# Shaping a minibinder against a ZapC domain protein

The target is a Volucribacter protein containing the C-terminal domain of the cell-division protein ZapC. Its site combines a helical surface with neighboring loops and strands.

Target sequence: MGQQHFCQWQYNPVRGRLAILLPSKNLVFTTLTEKHLASDGFVNSPCSLVDFDDYNRFTQLLLACGFEQETLEILAYSAVATQHFLLPSQPKSWFFQPCGSENIEPQILAQVKIKQTGQWAMVLVTNIEGSVANCLWLENDLALTGLQLTFGEPFRIFVDRLQAVNLNITHQYYQQSA

The starting binder, 63 residues in two helices: DSVDERIEATFRQIKQVIERIARAVEQFRRSGGNSSYRRRVIFELTILLIMLLEQLFSLLQQQ

A model of the two together, with the target as the first chain:
């Protein structure tokens, strides 16, 4: 029983979502559905202590966005899952304004500008694969002709659409309400 | 793997889990003790620690 066996990623076909089975046997359902998953997302696999480290980093970023406790946990586990299991599909970059960014780091908050509306939208960058970023959508549902993104949905975008966001996160703003 | 090798691996895992619990507790303390998601992570890691200790005791009984 190694450290990778203390919890488990598993696809739940009844709910149509990838979940994490925690050591307590609690299940947390992520935002990743069948259409989001690479083939190894359908095979039960152990999680690791690094997954908990990444979960903690994502919760710190998401605190700045003001999400409710339960939503924050779901988004953070979904971000960890996105790093591992997101299908490398075509990026959804056509709908977003290029901004010339070249050096986007993983595990940050960022924003994108929607060409059609001119509105900015917050995203969580989980990891970078070459010129493509894997992200979670952090806004209310977007429904444009040819583009559908729901809150918390993973998607892929060229890094040159991303603008890093530095929300003012002080020690006072790290405190949590229970 | 020999029983001795499994004992050593289990002990390393216990040490790694203890380190993560300590970090999570410090982060919980810094946040004023009101972070339920940090309490949940501490709880999950504590359950894992208990499972590893049970595994260690089982392996030691094979000596």
């Amino acid at each position: 029983m190694g450290q990778q066996h203390f919890c488990q990623w598993q696809y739940n076909p009844v709910r149509g979502r990838l979940a994490i089975l925690l050591p307590s046997k609690n299940l947390v359902f992520t935002t990743l559905t069948e259409k989001h998953l690479a083939s190894d997302g359908f095979v039960n696999s152990p999680c690791s202590l690094v997954d908990f480290d990444d979960y903690n980093r994502f919760t710190q970023l998401l605190l700045a966005c003001g999400f409710e406790q339960e939503t924050l946990e779901i988004l953070a586990y979904s971000a960890v899952a996105t790093q591992h299991f997101l299908l490398p599909s075509q990026p959804k970059s056509w709908f977003f304004q290029p901004c010339g960014s070249e050096n986007i780091e993983p595990q940050i908050l960022a924003q994108v500008k929607i060409k059609q509306t001119g509105q900015w939208a917050m995203v969580l960058v989980t990891n970078i694969e070459g010129s493509v970023a894997n992200c979670l959508w952090l806004e209310n549902d977007l429904a444009l002709t040819g583009l559908q993104l729901t809150f918390g949905e993973p998607f892929r975008i060229f890094v040159d659409r991303l603008q890093a966001v530095n929300l003012n996160i002080t020690h006072q703003y790290y405190q949590q309400s229970a | 793997d020999s029983v001795d090798e499994r004992i050593e691996a289990t002990f390393r895992q216990i040490k790694q889990v203890i380190e993560r619990i300590a970090r999570a507790v410090e982060q919980f303390r810094r946040s004023g003790g009101n972070s339920s998601y940090r309490r949940r992570v501490i709880f999950e890691l504590t359950i894992l620690l208990i499972m590893l200790l049970e595994q260690l005791f089982s392996l030691l009984q094979q000596q």

The binder's first helix lies by target Leu49, Asp53 and Asn56, while its second runs from target Gln69 past Tyr55 to Pro23 and Phe6. All structures and binding effects here are computed rather than measured, and may be mistaken. Each variant makes replacements in the incumbent, the best binder so far, and is compared with it.

## The middle of the second helix

Does the E44D variant outperform the starting design at binding? No, it is predicted to underperform badly. Binder Glu44 rests against target Leu22 and Pro23 and hydrogen-bonds to the backbone and side chain of Ser24. With aspartate, no reliable bound arrangement emerges. The charge is the same, so the shorter reach may be responsible.

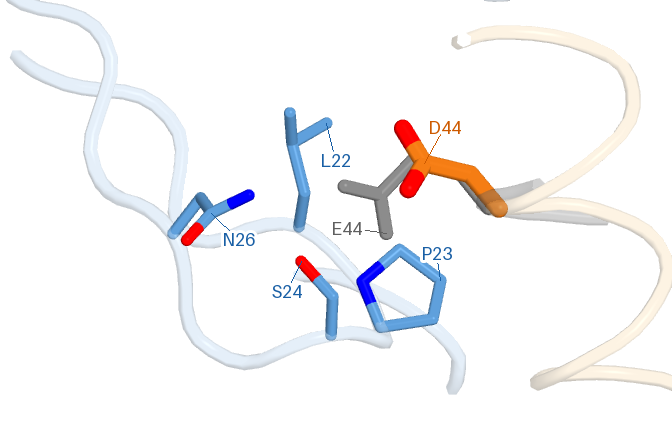
E44D overlaid on the earlier pose, with the old side chain gray, the new one orange, and target Leu22, Pro23, Ser24 and Asn26 blue. Dashes in these pictures mark polar contacts in a single prediction; a bond that most other predictions lack is treated as absent in the text.

Is V41L positive, negative or null for affinity? Strongly positive, the prediction says. Binder Val41 touches only target Tyr55, whereas leucine also reaches Phe52 and Asn56, probably filling space that valine leaves empty. Hydrogen bonds also appear from binder Asn34 to target Gln69 and from binder Glu44 to target Asn26. This variant becomes the incumbent.

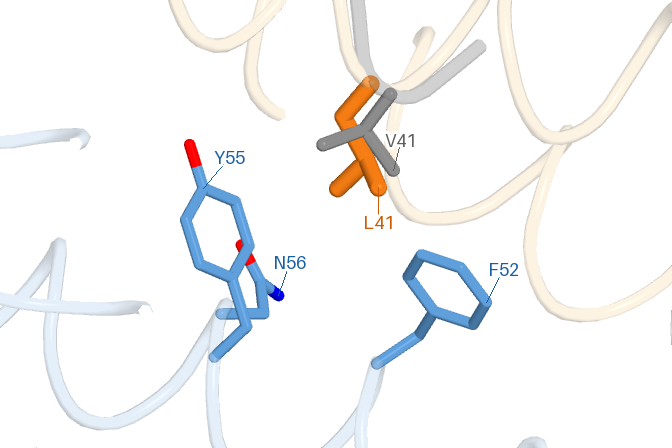
V41L beside target Phe52, Tyr55 and Asn56.

## The flanks of the interface

Does A24F+Q55W hold the target more tightly? Seemingly not; its modelled grip loosens sharply. In the incumbent, binder Ala24 has no lasting contact, while binder Gln55 lies against target Gln3 and hydrogen-bonds to it. The variant cannot be placed with confidence, and either replacement could be at fault.

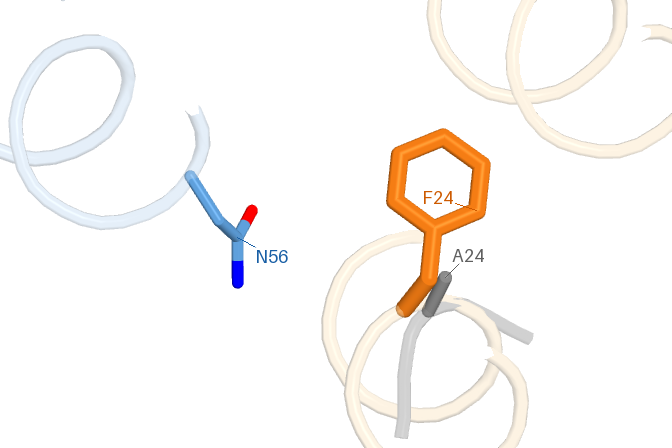
A24F overlaid on the earlier pose, near target Asn56.

Would I regret ordering S36I+Q55R? Probably; predicted binding gets worse. Binder Ile36 keeps the backbone hydrogen bond to target Gln69 but trades serine's side-chain bond for packing, and binder Tyr37 loses its backbone bond to that glutamine. Binder Arg55 leaves target Gln3 for Phe6. Lost hydrogen bonds at either end of the helix could explain the decline.

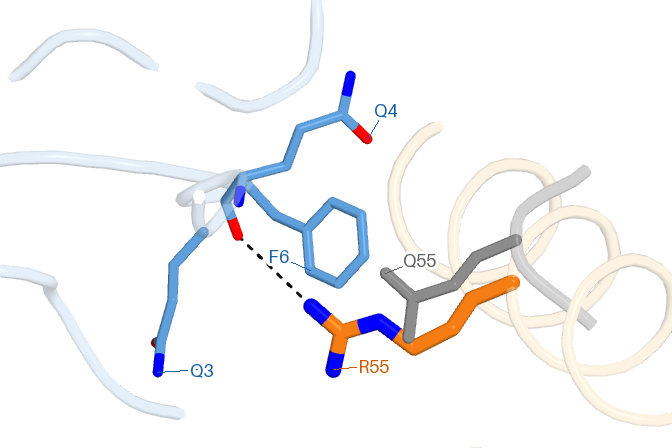
Q55R with target Gln3, Gln4 and Phe6.

Does S36V+M51L+Q55Y outperform the incumbent? No, it is computed to fall far short. The original binder residues all have target partners: Ser36 bonds to Gln69, Met51 sits against Phe6 and Pro23, and Gln55 bonds to Gln3. The variant finds no convincing placement, and the blame cannot be apportioned.

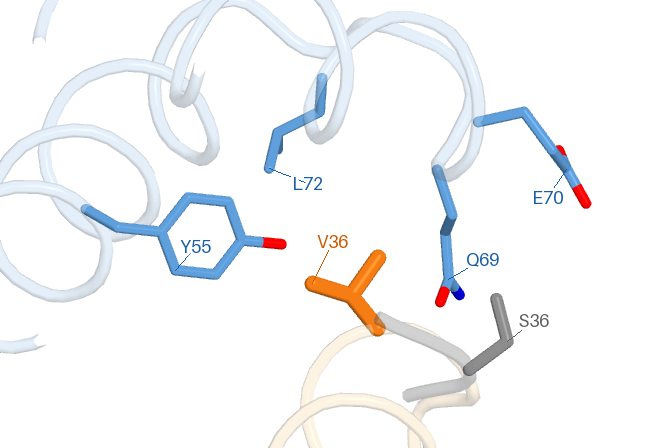
S36V overlaid on the earlier pose, among target Tyr55, Gln69, Glu70 and Leu72.

How does Q55W alone rate for affinity? Strongly negative, by prediction. Exchanging the glutamine that bonds to target Gln3 for a bulky indole is enough to leave no dependable complex, suggesting that this spot prefers a slim, polar side chain. It could also account for the result of A24F+Q55W.

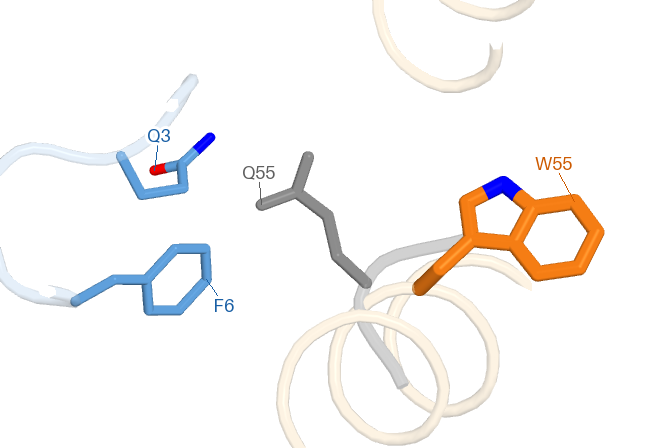
Q55W overlaid on the earlier pose, by target Gln3 and Phe6.

Does A24F+Q61A hold on more tightly? Seemingly yes; its predicted grip strengthens. Binder Phe24 reaches target Asn56, where alanine had no lasting contact, although binder Asn34 loses its bond to target Gln69. Binder position 61 has no regular partner before or after. The added ring is thus the likelier cause, though it is not tested alone. Both replacements carry forward.

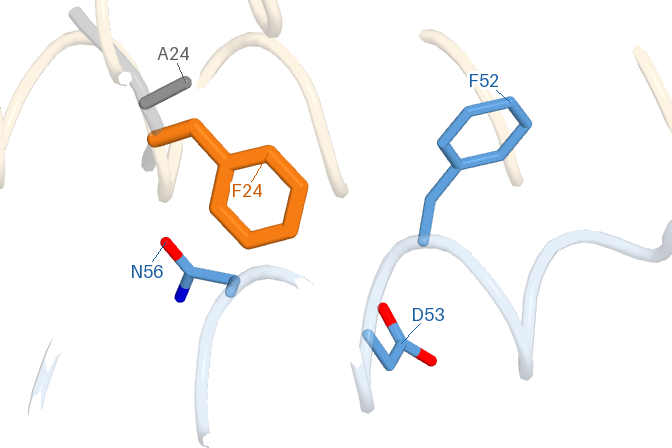
A24F with target Phe52, Asp53 and Asn56.

## Along the contact face

Is Y37I an order I would regret? Probably; computed binding gets much worse. Binder Tyr37 spreads across target Thr59, Leu63, Gln69, Leu72 and Glu73, with a backbone hydrogen bond to Gln69. Isoleucine yields no trustworthy complex, perhaps because its particular shape fits this patch poorly.

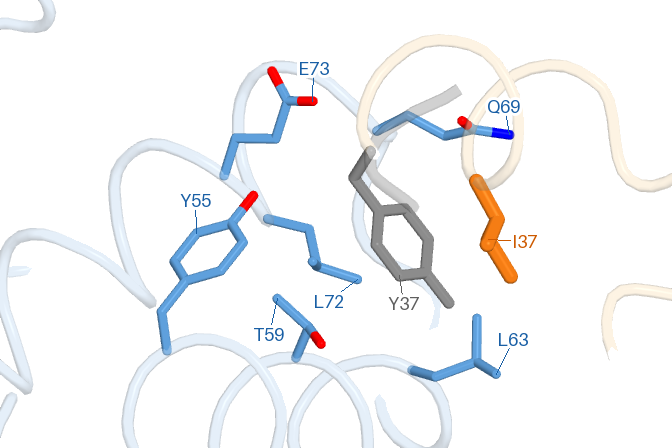
Y37I overlaid on the earlier pose, among target Thr59, Leu63, Gln69, Leu72 and Glu73.

Does R38N+L41T bind better than the incumbent? No, it is expected to do far worse. Binder position 38 only grazes the target either way. Binder Thr41, however, gives up target Phe52 and Asn56 and hardly meets Tyr55, while binder Tyr37 loses target Leu72 and Glu73. Threonine is probably too small and polar to stand in for leucine.

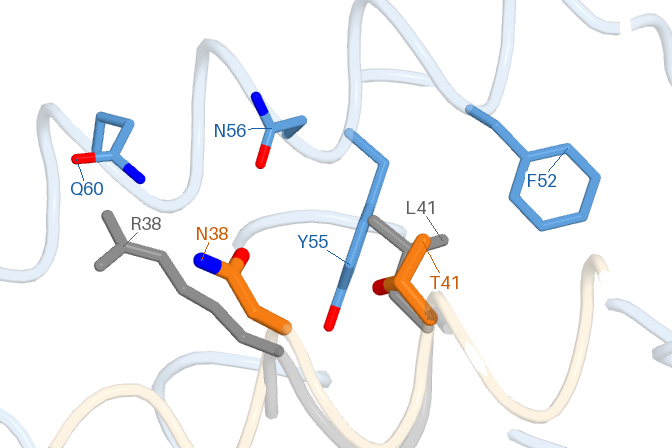
R38N+L41T with target Phe52, Tyr55, Asn56 and Gln60.

Is Q16E+E44D+I47N positive, negative or null for affinity? Negative, as modelled. Binder position 16 still just brushes target Leu49, and binder Asn47 keeps isoleucine's contacts with target Pro23 and Ser24, though with a more polar surface. Binder Asp44 retains the bonds to target Ser24 but loses Asn26, and binder Tyr37 slips off target Glu73. Aspartate can therefore be accommodated in this background, but its reach may still be a handicap.

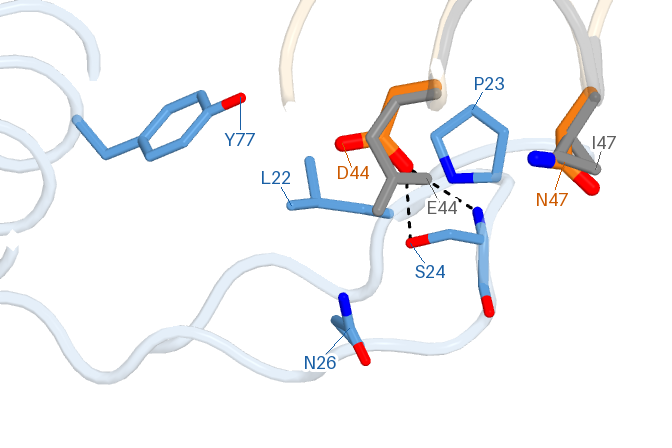
E44D+I47N with target Leu22, Pro23, Ser24 and Asn26.

Does V17Y+L45M grip the target more firmly? Seemingly not; the predicted hold is far weaker. Binder Val17 normally meets target Leu49, and binder Leu45 meets target Phe52. The variant has no well-defined bound position. The larger ring or the longer methionine might disrupt these hydrophobic fits.

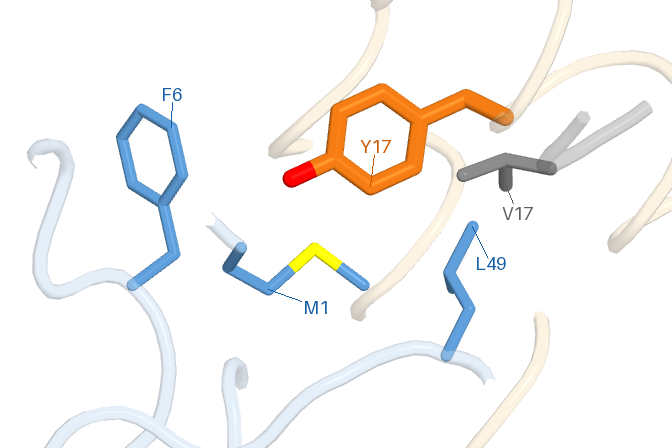
V17Y overlaid on the earlier pose, near target Met1, Phe6 and Leu49.

## The binder's turn and the helices beside it

Would I regret ordering S35D? Not really; predicted binding is about unchanged. Binder position 35 sits in the connecting loop and only skims target Gln69 as either residue, so the new charge apparently finds little to interact with. The incumbent stays.

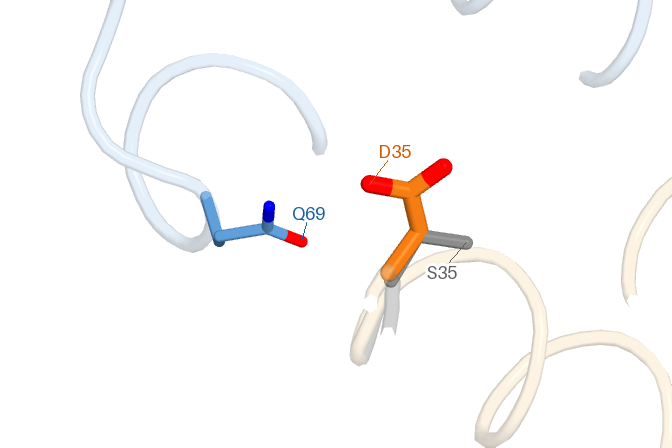
S35D beside target Gln69.

Does R6Q+M51Q outperform the incumbent? No, they are predicted to perform alike. Binder position 6 makes no lasting contact either way. Binder Gln51 stays against target Phe6 and exchanges methionine's packing on target Pro23 for a hydrogen bond to its backbone, plausibly an even trade. Neither replacement is kept here.

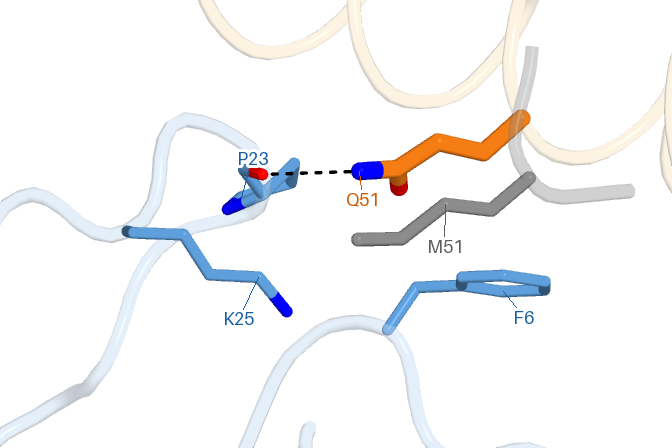
M51Q with target Phe6, Pro23 and Lys25.

How does L41N+I47M rate for affinity? Strongly negative, by computation. Binder Met47 preserves the contacts with target Pro23 and Ser24. Binder Asn41 still touches target Tyr55 and bonds to the backbone of Phe52, but loses leucine's packing against Phe52 and Asn56. Binder Gln16 gains contact with target Leu49. Although the replacements are not separated, a hydrogen bond seems a poor substitute for hydrophobic bulk at position 41.

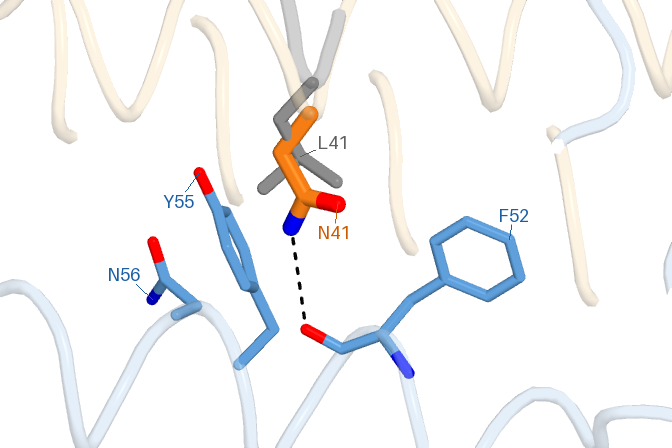
L41N with target Phe52, Tyr55 and Asn56.

Does R23K+I47W+L52A hold on more tightly? Seemingly not; its modelled grip loosens. Binder Lys23 keeps arginine's charge but not its salt bridge to target Asp53, and binder Ala52 scarcely reaches target Phe6, which leucine covered. Binder Trp47, for all its size, meets the same target Pro23 and Ser24. Either lost contact, or the added bulk, could matter.

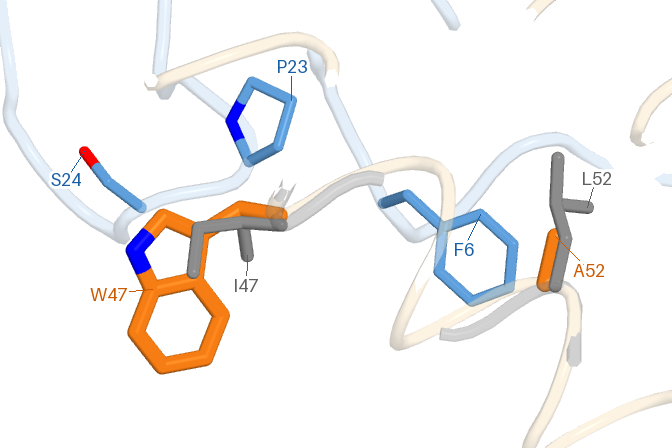
I47W+L52A with target Phe6, Pro23 and Ser24.

Is S31Q+Y37V+M51Q an order I would regret? No, it improves predicted binding and becomes the incumbent. Binder Val37 gives up target Leu63 and Glu73 but keeps Thr59, Leu72 and Gln69, backbone bond included. Binder Gln51 again bonds to target Pro23, and binder Gln31 newly grazes target Gln60.

The first helix also gains contacts: binder Phe24 with target Asp53, binder Gln27 with target Gln60, and binder Phe28 with target Asn56. A compact valine may let that helix settle closer, but no replacement can claim sole credit. The contacts do not explain why valine is tolerated here when isoleucine alone is not.

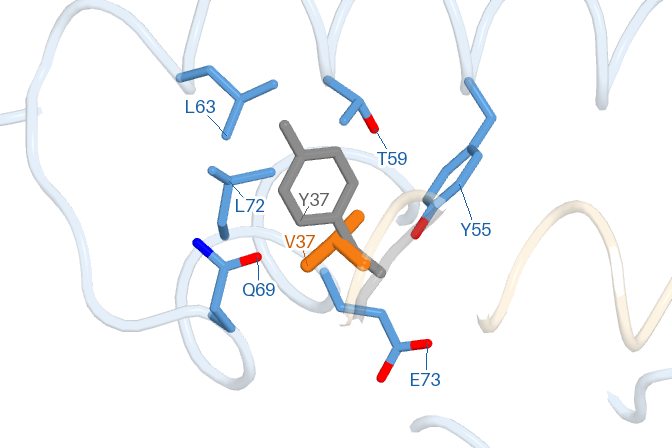
Y37V among target Thr59, Leu63, Gln69, Leu72 and Glu73.

## The whole interface

The best design carries A24F+S31Q+Y37V+V41L+M51Q+Q61A and is predicted to bind far better than the start.

Its sequence: DSVDERIEATFRQIKQVIERIARFVEQFRRQGGNSSVRRRLIFELTILLIQLLEQLFSLLAQQ

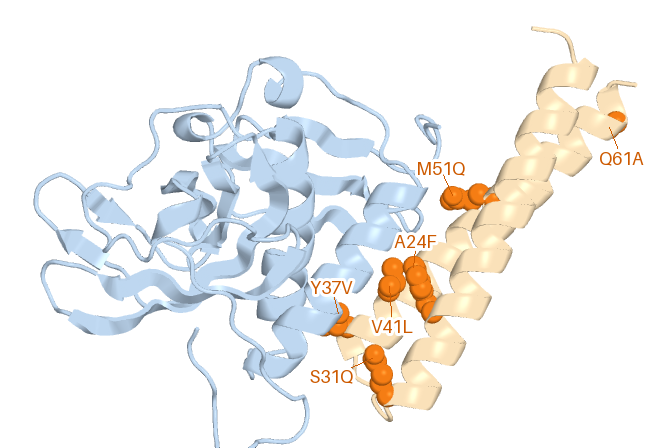
The final complex, with the target pale blue, the binder pale orange and the side chains that differ from the start as orange spheres.

The predictions most clearly favor leucine at binder position 41, against target Phe52, Tyr55 and Asn56; designs with smaller or polar residues there fare much worse. They also favor long, acidic binder Glu44 for target Ser24 and Asn26. Glutamine is preferred at binder position 55, which meets target Gln3 in earlier designs and Phe6 in the final one.

Evidence from combined replacements is less direct. It favors an aromatic binder Phe24 by target Asn56, binder Arg23 paired with target Asp53, and aliphatic side chains at binder positions 17, 45, 47 and 52. Binder position 51 accepts methionine or glutamine, and position 37 accepts tyrosine or, in the final combination, valine.

For predicted binding, avoid shortening binder Glu44, putting isoleucine at 37 or putting tryptophan at 55. Be wary, too, of tyrosine or arginine at 55 and of hydrophobic replacements for binder Ser36.